Interviewer: The target is a TetR-like C-terminal domain-containing protein from Streptococcus, possibly just one domain of it. The binder is a nanobody, numbered sequentially along its chain rather than by an antibody scheme.
Target: MKAQIGRASFYRYYSSLEDVLSQQSRHLMQEWGREFEANPQSTPDRVFQSLFQHFQEHKEFYSILYRYQLTQVIVDTIKEKIELTADLPNDVAYGKSFFAYAIFGWINEWISRGMTENPTQLNQLFQEQAGVILGTLQALYRQE
Starting nanobody: EVQLVESGGGLVQAGGSLRLSCVASGIRLSLFSIAWYRQPPGNERDWVATIDFIFPSYADSVKGRFTVSRDNAKNTLYLQMNSLEPEDTATYYCWDRNRDIWGQGTLVTVSS

This is the structural model for those sequences.
């Protein structure tokens, strides 16, 4: 049975769904950030493992974003967490954007492959691969 | 109590260097959005530098001369100031934006 939906009703329905998922994603990320900052054992080197744990703990929700092609919500939430705002100096804004999309790409690929690694394993892979990429880029610029 | 305490200010000749410290007590130094501001005599507070997780950023007037950093083991934010100019004379404050906590400030005077 096919539902007859007018153009305006169709767009209003999808906008409402995206709004709900965006609000929930923002809420979850804000809650993760608050809990991470409140934990006395939190240190910079534990940020990524804690973040990957957060995504695994909410795997069902984040898989919904992937299934409905709404994963832009994830990168938007990351941008908000690191305060990528219009008033930043351009070089800072470009760096934050680069970082947000890099983290998003890593997480999105993990989700798309079924999130088979646990957060500790994923964090180790992340550190290794990020180190290789950064080292390669630095070596490229030092050839002069 | 919960507070931020700056230290390391003083009198220095132009071209000199100072390192400021901001020690958090009663709380862990915030990982996100902690900053240095300065207030020149008779003026409003101006942003100097922020460290937001791993992202330092600097006001144009201090780029290349100042470096913000943190030492989490010592619960301390640093501002290394090199090639100081008389225009850098100000009271320097650290600010934890997420908690909206300011330190009391440390005075830096740069003589010509």
């Amino acid at each position: 049975m096919k539902a007859q939906i007018g153009r305006a009703s169709f767009y209003r329905y999808y906008s409402s769904l995206e709004d709900v998922l965006s609000q929930q994603s923002r809420h979850l990320m804000q809650e993760w950030g608050r809990e991470f900052e409140a934990n006395p054992q939190s240190t910079p080197d534990r940020v990524f493992q804690s973040l990957f744990q957060h995504f695994q703990e909410h795997k069902e929700f984040y898989s919904i974003l992937y299934r409905y092609q709404l994963t832009q919500v994830i990168v938007d939430t990351i941008k908000e967490k690191i305060e990528l705002t219009a008033d930043l100096p351009n070089d800072v804004a470009y760096g934050k954007s680069f970082f947000a999309y890099a983290i998003f790409g890593w997480i999105n690929e993990w989700i798309s492959r079924g999130m088979t690694e646990n957060p500790t394993q994923l964090n180790q892979l992340f550190q290794e691969q990020a180190g290789v990429i950064l080292g390669t880029l630095q070596a490229l610029y030092r050839q002069e | 109590e919960v507070q931020l305490v700056e230290s390391g200010g003083g009198l220095v000749q132009a071209g000199g260097s100072l390192r400021l410290s901001c020690v958090a007590s009663g709380i862990r130094l915030s990982l996100f959005s902690i900053a240095w501001y300065r207030q020149p005599p008779g003026n409003e507070r101006d942003w100097v530098a922020t460290i937001d997780f791993i992202f330092p950023s600097y006001a144009d007037s201090v780029k290349g001369r100042f470096t913000v950093s943190r030492d989490n083991a010592k619960n301390t934010l640093y501002l290394q100031m090199n090639s100081l100019e008389p225009e850098d004379t100000a009271t320097y404050y650290c600010w934890d934006r997420n908690r909206d906590i300011w330190g009391q400030g440390t005075l830096v005077t740069v003589s010509s």
How does the starting design sit?

Designer: Its first two binding loops, CDR1 and CDR2, do most of the work in the model. In CDR2, the binder's F53 sits among the target's P44, V47, F48 and F99. I54 and F55 also pack on F99, S57 touches V92, and D52 forms a salt bridge with K96. In CDR1, L31 packs on the target's F36 and P44, F32 packs on K81, and both make backbone hydrogen bonds to E37. R28 bonds to the backbone of P40, and S33 to E83. In CDR3, R97 pairs with E83. Structures and verdicts alike are computed, not measured: whether an edit strengthens, weakens or preserves binding is a prediction throughout.

Interviewer: Take L31V with R97K. Is that mutant predicted to be better than, worse than, or the same as the working design?

Designer: L31 packs on the target's F36 and P44 and bonds to E37 through its backbone; R97 holds a salt bridge with E83. The prediction is better, so both edits are carried forward. V31 keeps those contacts and adds T43, while K97 keeps the salt bridge. The binder's F32 also gains W32, F36 and V47. Perhaps the smaller V31 lets the greasy surfaces fit together better, but the two edits arrive together.

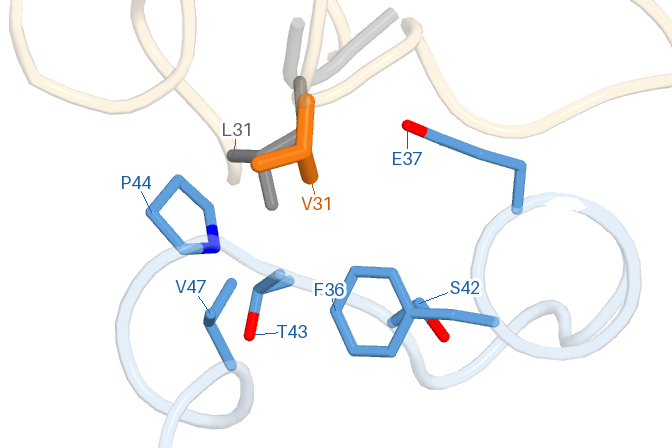
L31V, with the old side chain in gray, the new one in orange, and the target's F36, E37, S42, T43, P44 and V47 in blue. Each close-up shows one of several predicted models, with close polar atoms joined by dashes; the text goes by what most predictions agree on, which may be fewer bonds.

Interviewer: What's the predicted binding verdict on S57Y with R99H?

Designer: S57, in CDR2, packs on the target's V92. R99, in CDR3, uses its side chain to bond to the backbone of E37. The verdict is favorable: stronger predicted binding, and a new working design. Y57 reaches L88 as well as V92, whereas H99 has no steady contact, though its neighbor N98 now packs on E37. The larger aromatic surface at 57 is a plausible reason, but not an isolated one.

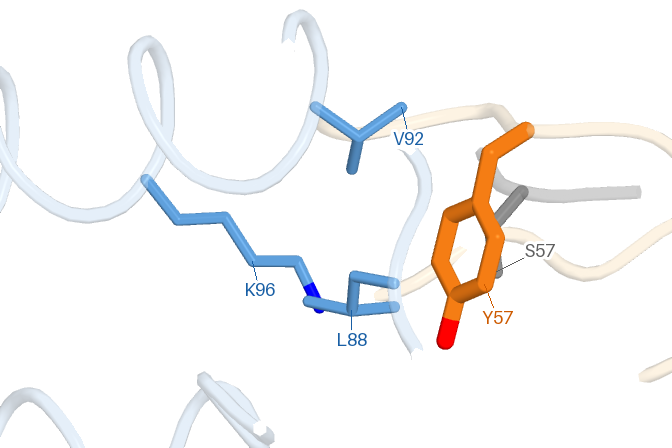
S57Y beside the target's L88, V92 and K96.

Interviewer: Does F53A with I54F push the predicted affinity up or down?

Designer: F53 fills the space between the target's P44, V47, F48 and F99, and its neighbor I54 packs on F99. The prediction is down, so the working design stays. A53 keeps only V47. F54 picks up V47, F48 and I82 while holding F99, yet that doesn't make up the difference. The likely cost is the lost bulk at 53.

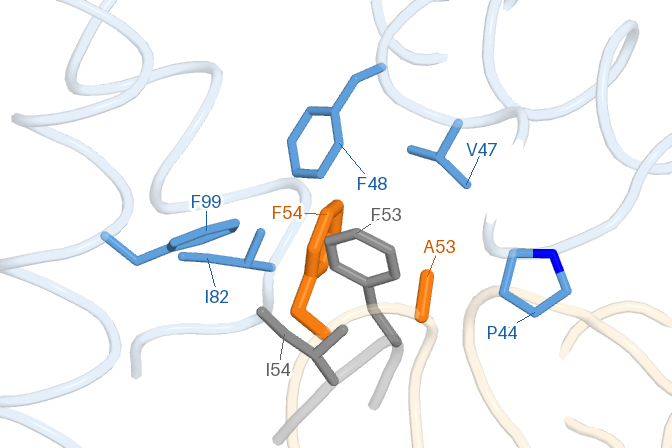
F53A and I54F beside the target's P44, V47, F48, I82 and F99.

Interviewer: Is the F32Y, Y57R mutant predicted to be better, worse, or the same?

Designer: F32 packs on the target's F36, V47 and K81, with a backbone bond to E37; Y57 packs on L88 and V92. The prediction is far worse, and neither edit is kept. The model finds no reliable placement for this mutant, so there are no new contacts to read. Adding a polar hydroxyl at 32 and a charge at 57, both at greasy contacts, may be to blame, but the edits can't be separated.

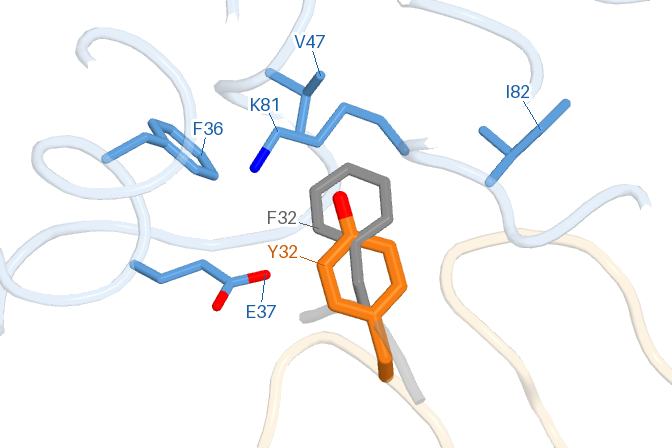
F32Y beside the target's F36, E37, V47, K81 and I82.

Interviewer: And the predicted verdict on S30A with N98P?

Designer: S30, in CDR1, makes only marginal contact with the target's E37, while N98, in CDR3, packs on it. Favorable: binding is predicted to be stronger, and both edits join the working design. A30 stays marginal and P98 still packs on E37. Nearby, H99 now bonds to the backbone of E37 and F55 reaches G95, although R28 loses its contacts with E37 and S42. Proline's rigidity may steady CDR3, but the contacts don't prove it.

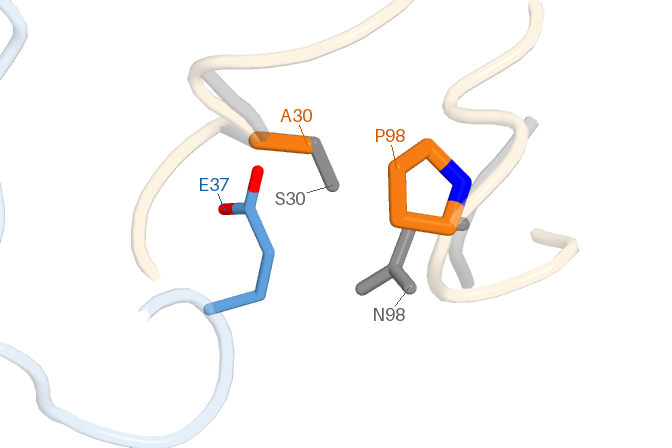
S30A and N98P beside the target's E37.

Interviewer: Which way does R28Y with F53D move the predicted affinity?

Designer: R28 has only light contact with the target's P40, S42 and T43. F53 still sits among P44, V47, F48 and F99. Down, and by a large margin; the working design is unchanged. Again the model offers no dependable pose. A negative charge in place of an aromatic ring at such a greasy site is the likeliest problem, though R28Y may contribute.

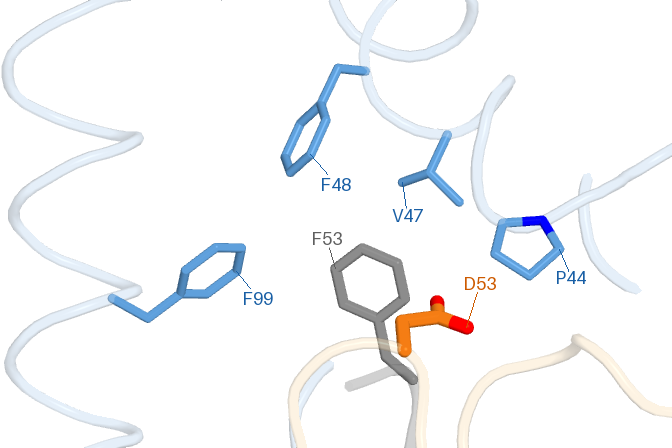
F53D beside the target's P44, V47, F48 and F99.

Interviewer: Next, A30K with F32D. Better, worse, or the same, by prediction?

Designer: A30 just grazes the target's E37. F32 packs on W32, F36, V47 and K81, and its backbone bonds to E37. Far worse is the prediction, so neither edit is adopted. K30's side chain does bond to the backbone of E37 and N39, but D32 loses the packing and sits near E37, which is also negative. V31 loses its backbone bond too. Lost aromatic surface plus charge repulsion is a reasonable reading.

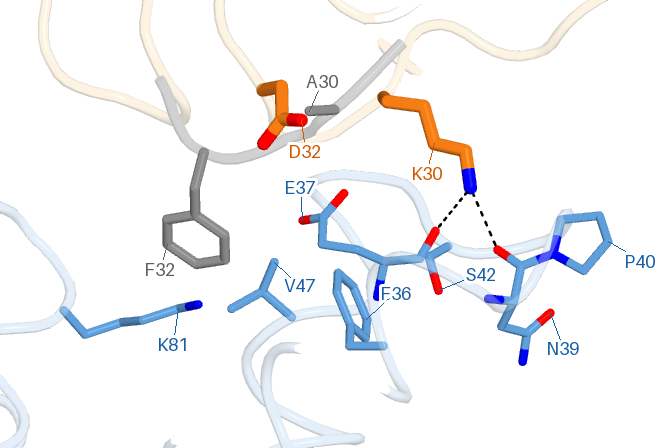
A30K and F32D beside the target's F36, E37, N39, P40, S42, V47 and K81.

Interviewer: What does the prediction say about Y57H with H99I?

Designer: Y57 packs on the target's L88 and V92, and the side chain of H99 bonds to the backbone of E37. Unfavorable: much weaker predicted binding, and the working design stands. H57 still packs on L88 and V92, while I99 has no steady contact. Isoleucine's side chain can't hydrogen bond, so that link is gone, but the contacts alone don't account for so large a drop.

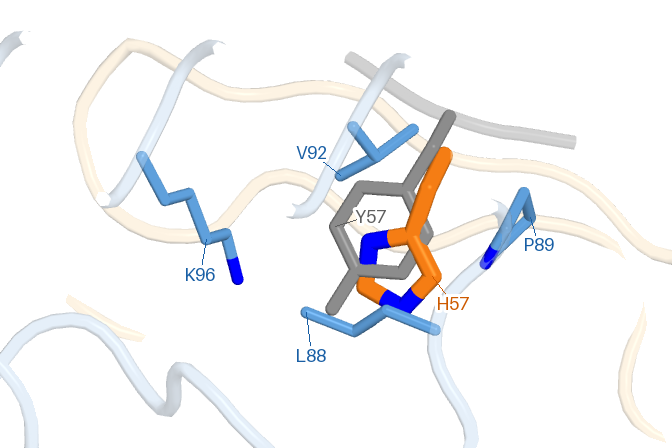
Y57H beside the target's L88, P89, V92 and K96.

Interviewer: Is predicted affinity pushed up or down by D52G with F53L?

Designer: D52 pairs with the target's K96, though it also lies near the like-charged E83. F53 packs on P44, V47, F48 and F99. Down, strongly, so the edits are dropped. G52 touches nothing steadily, L53 keeps only F99, and the whole pose shifts. F55 loses K96 and F99 as well. Losing a charge pair and an aromatic ring together probably explains it, without showing which matters more.

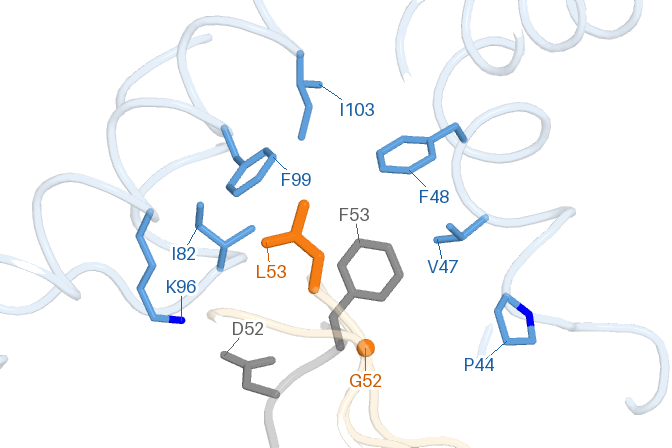
D52G and F53L beside the target's P44, V47, F48, I82, K96, F99 and I103.

Interviewer: How does the R28P, P56T mutant compare with the working design, by prediction?

Designer: Both old residues are peripheral: R28 lies lightly against the target's P40, S42 and T43, and P56 against V92. The prediction is about the same, so the working design is kept. P28 packs on P40, T56 remains marginal, and Y57 gains packing and a hydrogen bond with K96. Since the replaced side chains contribute little contact, a small effect is unsurprising.

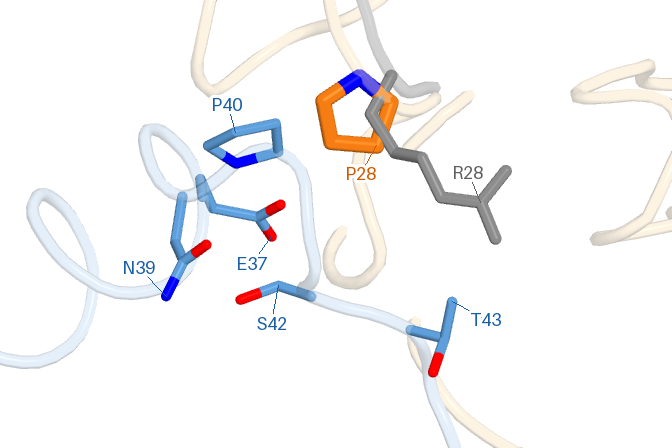
R28P beside the target's E37, N39, P40, S42 and T43.

Interviewer: And the predicted verdict on D52G with I54Y?

Designer: D52 holds its salt bridge with the target's K96, and I54 packs on F99. Unfavorable, with far weaker binding expected; nothing is carried forward. Y54 still packs on F99 and adds a backbone bond to Q138, but G52 has no steady contact. F55 leaves F99 for Y141. The missing charge pair is one likely cost, and the bulkier Y54 may be another.

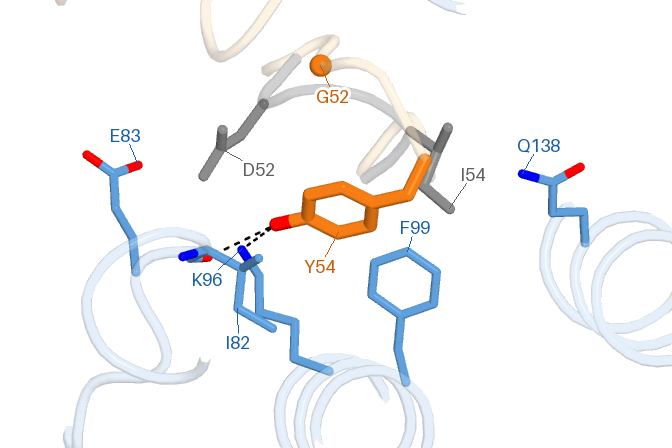
D52G and I54Y beside the target's I82, E83, K96, F99 and Q138.

Interviewer: Would I54P with Y57T raise or lower the predicted affinity?

Designer: I54 packs on the target's F99, and Y57 on L88 and V92. Lower, so the working design remains. P54 keeps F99, but T57 reaches only V92. The smaller side chain at 57 gives up aromatic surface, a sensible partial reason; what proline does at 54 isn't clear from the contacts.

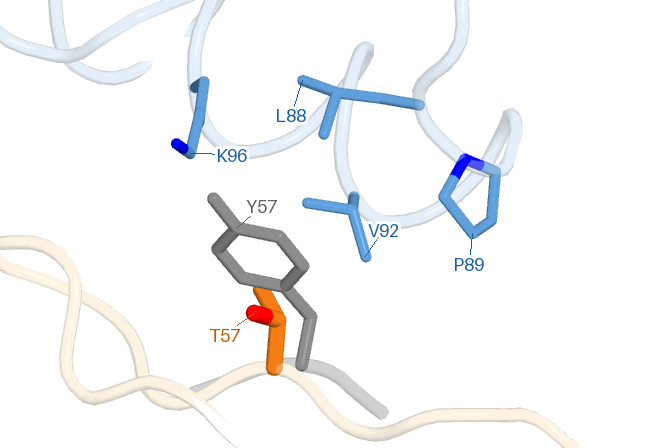
Y57T beside the target's L88, P89, V92 and K96.

Interviewer: Now V31F with Y57S. Is it predicted to be better, worse, or the same?

Designer: V31 packs on the target's F36, T43 and P44, with its backbone bonded to E37. Y57 covers L88 and V92. Far worse, according to the prediction, and both edits are discarded. F31 keeps the backbone bond and gains V47 but loses T43, while S57 keeps only V92. F53 loses P44, and H99 loses its bond to E37. The larger ring at 31 may crowd its neighbors, with the lost surface at 57 adding to the cost.

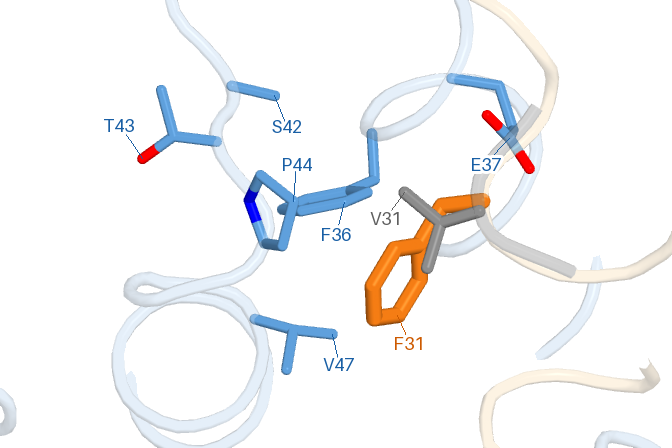
V31F beside the target's F36, E37, S42, T43, P44 and V47.

Interviewer: What's the predicted verdict on A30S with V31L?

Designer: A30 only brushes the target's E37. V31 packs on F36, T43 and P44 and bonds to E37 through its backbone. Unfavorable: weaker predicted binding, so the working design holds. S30 gains a hydrogen bond to E37 and L31 keeps every contact V31 had. The losses are next door, where F32 gives up F36, V47 and its backbone bond. The extra bulk at 31 could be disturbing F32.

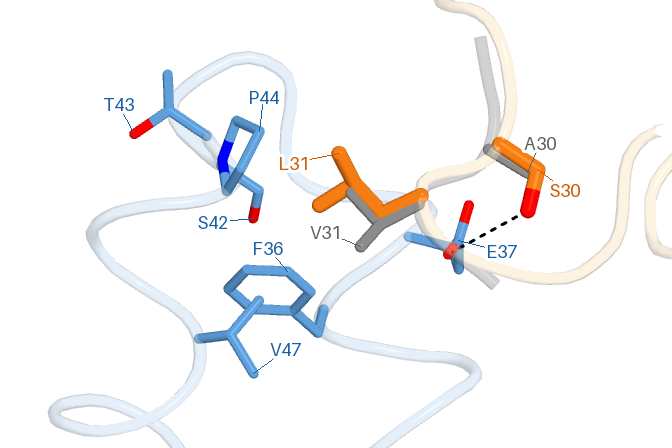
A30S and V31L beside the target's F36, E37, S42, T43, P44 and V47.

Interviewer: Does S33R with P98E send the predicted affinity up or down?

Designer: S33 sits lightly against the target's E83, and P98 packs on E37. Down, and neither edit is kept. R33 forms a salt bridge with E83 and bonds to the backbone of K81, but it also crowds K81's positive charge. E98 still packs on E37, itself negative. Like charges brought together plausibly outweigh the new bonds.

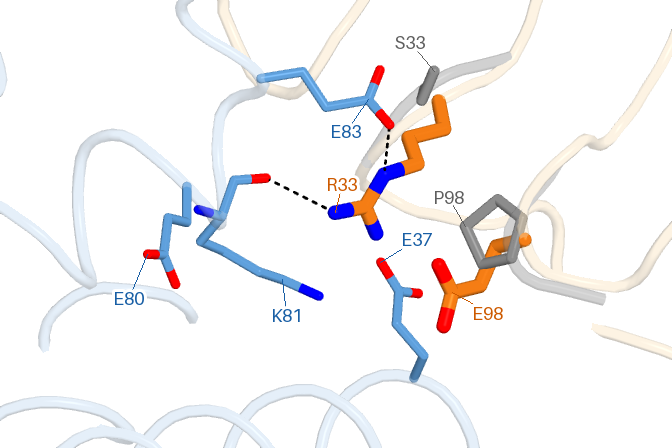
S33R and P98E beside the target's E37, E80, K81 and E83.

Interviewer: Is A30G with P56Q predicted to beat the working design, trail it, or match it?

Designer: A30 has slight contact with the target's E37, and P56 with V92. Better, by prediction, and both edits are adopted. G30 remains marginal and Q56 has no steady contact, while Y57 gains packing and a hydrogen bond with K96. That same gain accompanies R28P with P56T, which is predicted to change little, so it can't be the full explanation. The contacts leave the reason open.

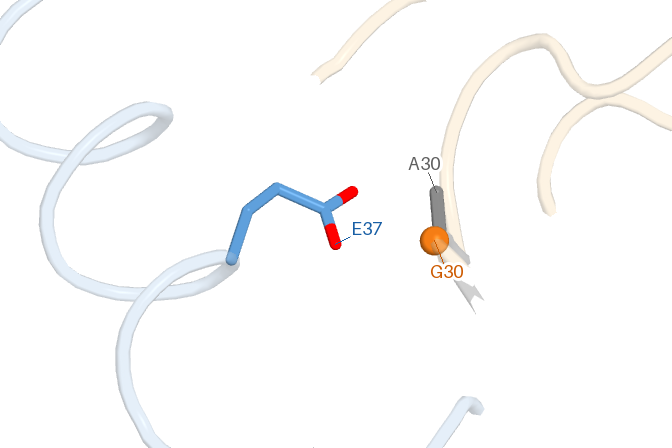
A30G beside the target's E37.

Interviewer: What's the predicted verdict on R28Y with D52E?

Designer: R28 now packs on the target's P40, and D52 pairs with K96 while lying near E83. Unfavorable: far weaker predicted binding, so the working design stays put. Y28 moves to T43 and P44. E52 keeps the salt bridge, yet Y57 loses K96 and the framework residue K63 loses its salt bridge with D91. Glutamate has the same charge but is longer, which may upset the fit; R28Y could share the blame.

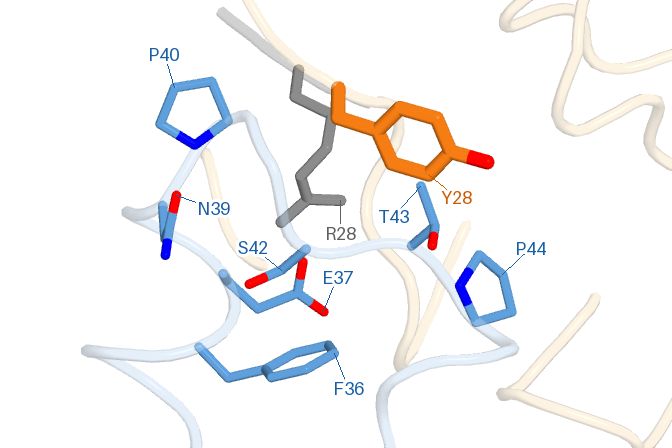
R28Y beside the target's F36, E37, N39, P40, S42, T43 and P44.

Interviewer: And D52T with I54W: predicted affinity up or down?

Designer: D52 again pairs with the target's K96, and I54 packs on F99. Down, so the working design is retained. W54 packs on both I82 and F99, but T52 has no steady contact and F55 loses F99. Threonine carries no charge to pair with K96, which probably costs more than the added tryptophan surface returns.

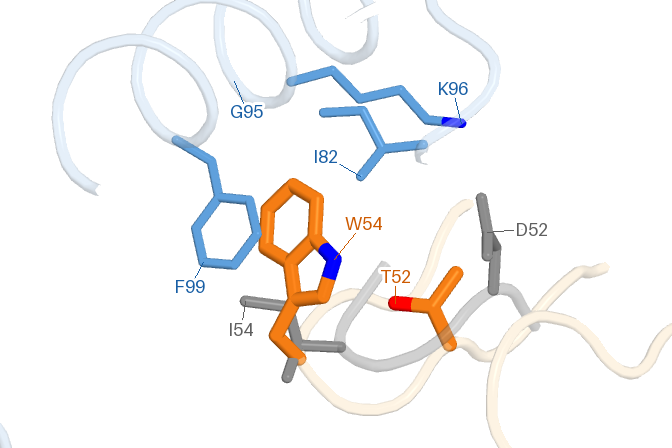
D52T and I54W beside the target's I82, G95, K96 and F99.

Interviewer: Which design stands at the end?

Designer: The A30G, P56Q mutant, which also carries V31, K97, Y57, H99 and P98. It is predicted to bind far better than the start.
Final nanobody: EVQLVESGGGLVQAGGSLRLSCVASGIRLGVFSIAWYRQPPGNERDWVATIDFIFQYYADSVKGRFTVSRDNAKNTLYLQMNSLEPEDTATYYCWDKPHDIWGQGTLVTVSS

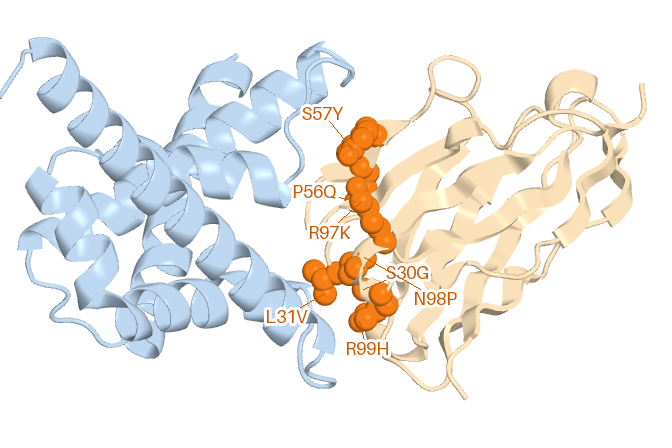
The whole final complex, with the target in pale blue, the binder in pale orange, and the side chains that differ from the start as orange spheres.

Interviewer: So what does this target want from a binder?

Designer: The predictions favor a greasy, aromatic core with well-placed charges around it. F53 belongs among the target's P44, V47, F48 and F99: alanine, leucine and aspartate all fare worse there. F32 does too, with tyrosine and aspartate both far worse. At 54, isoleucine outlasts phenylalanine, tyrosine, proline and tryptophan, though all four still touch F99, so contact alone isn't enough. At 57, tyrosine is favored over serine, threonine, histidine and arginine. At 31, valine is favored over leucine and phenylalanine.

For charge, aspartate at 52 suits the target's K96; glycine, threonine and even the longer glutamate do worse. Lysine at 97 keeps the pairing with E83. Histidine at 99 can bond to the backbone of E37, which isoleucine cannot. Small residues suit 30, and proline suits 98. Positions 28 and 56 look more forgiving, although both mutants with tyrosine at 28 fall far behind.

What to avoid is polarity or charge in the greasy core, acidic side chains near E37, and extra bulk at 31. Every mutant here pairs two edits, so each single-position lesson is an inference, strongest where several different replacements point the same way.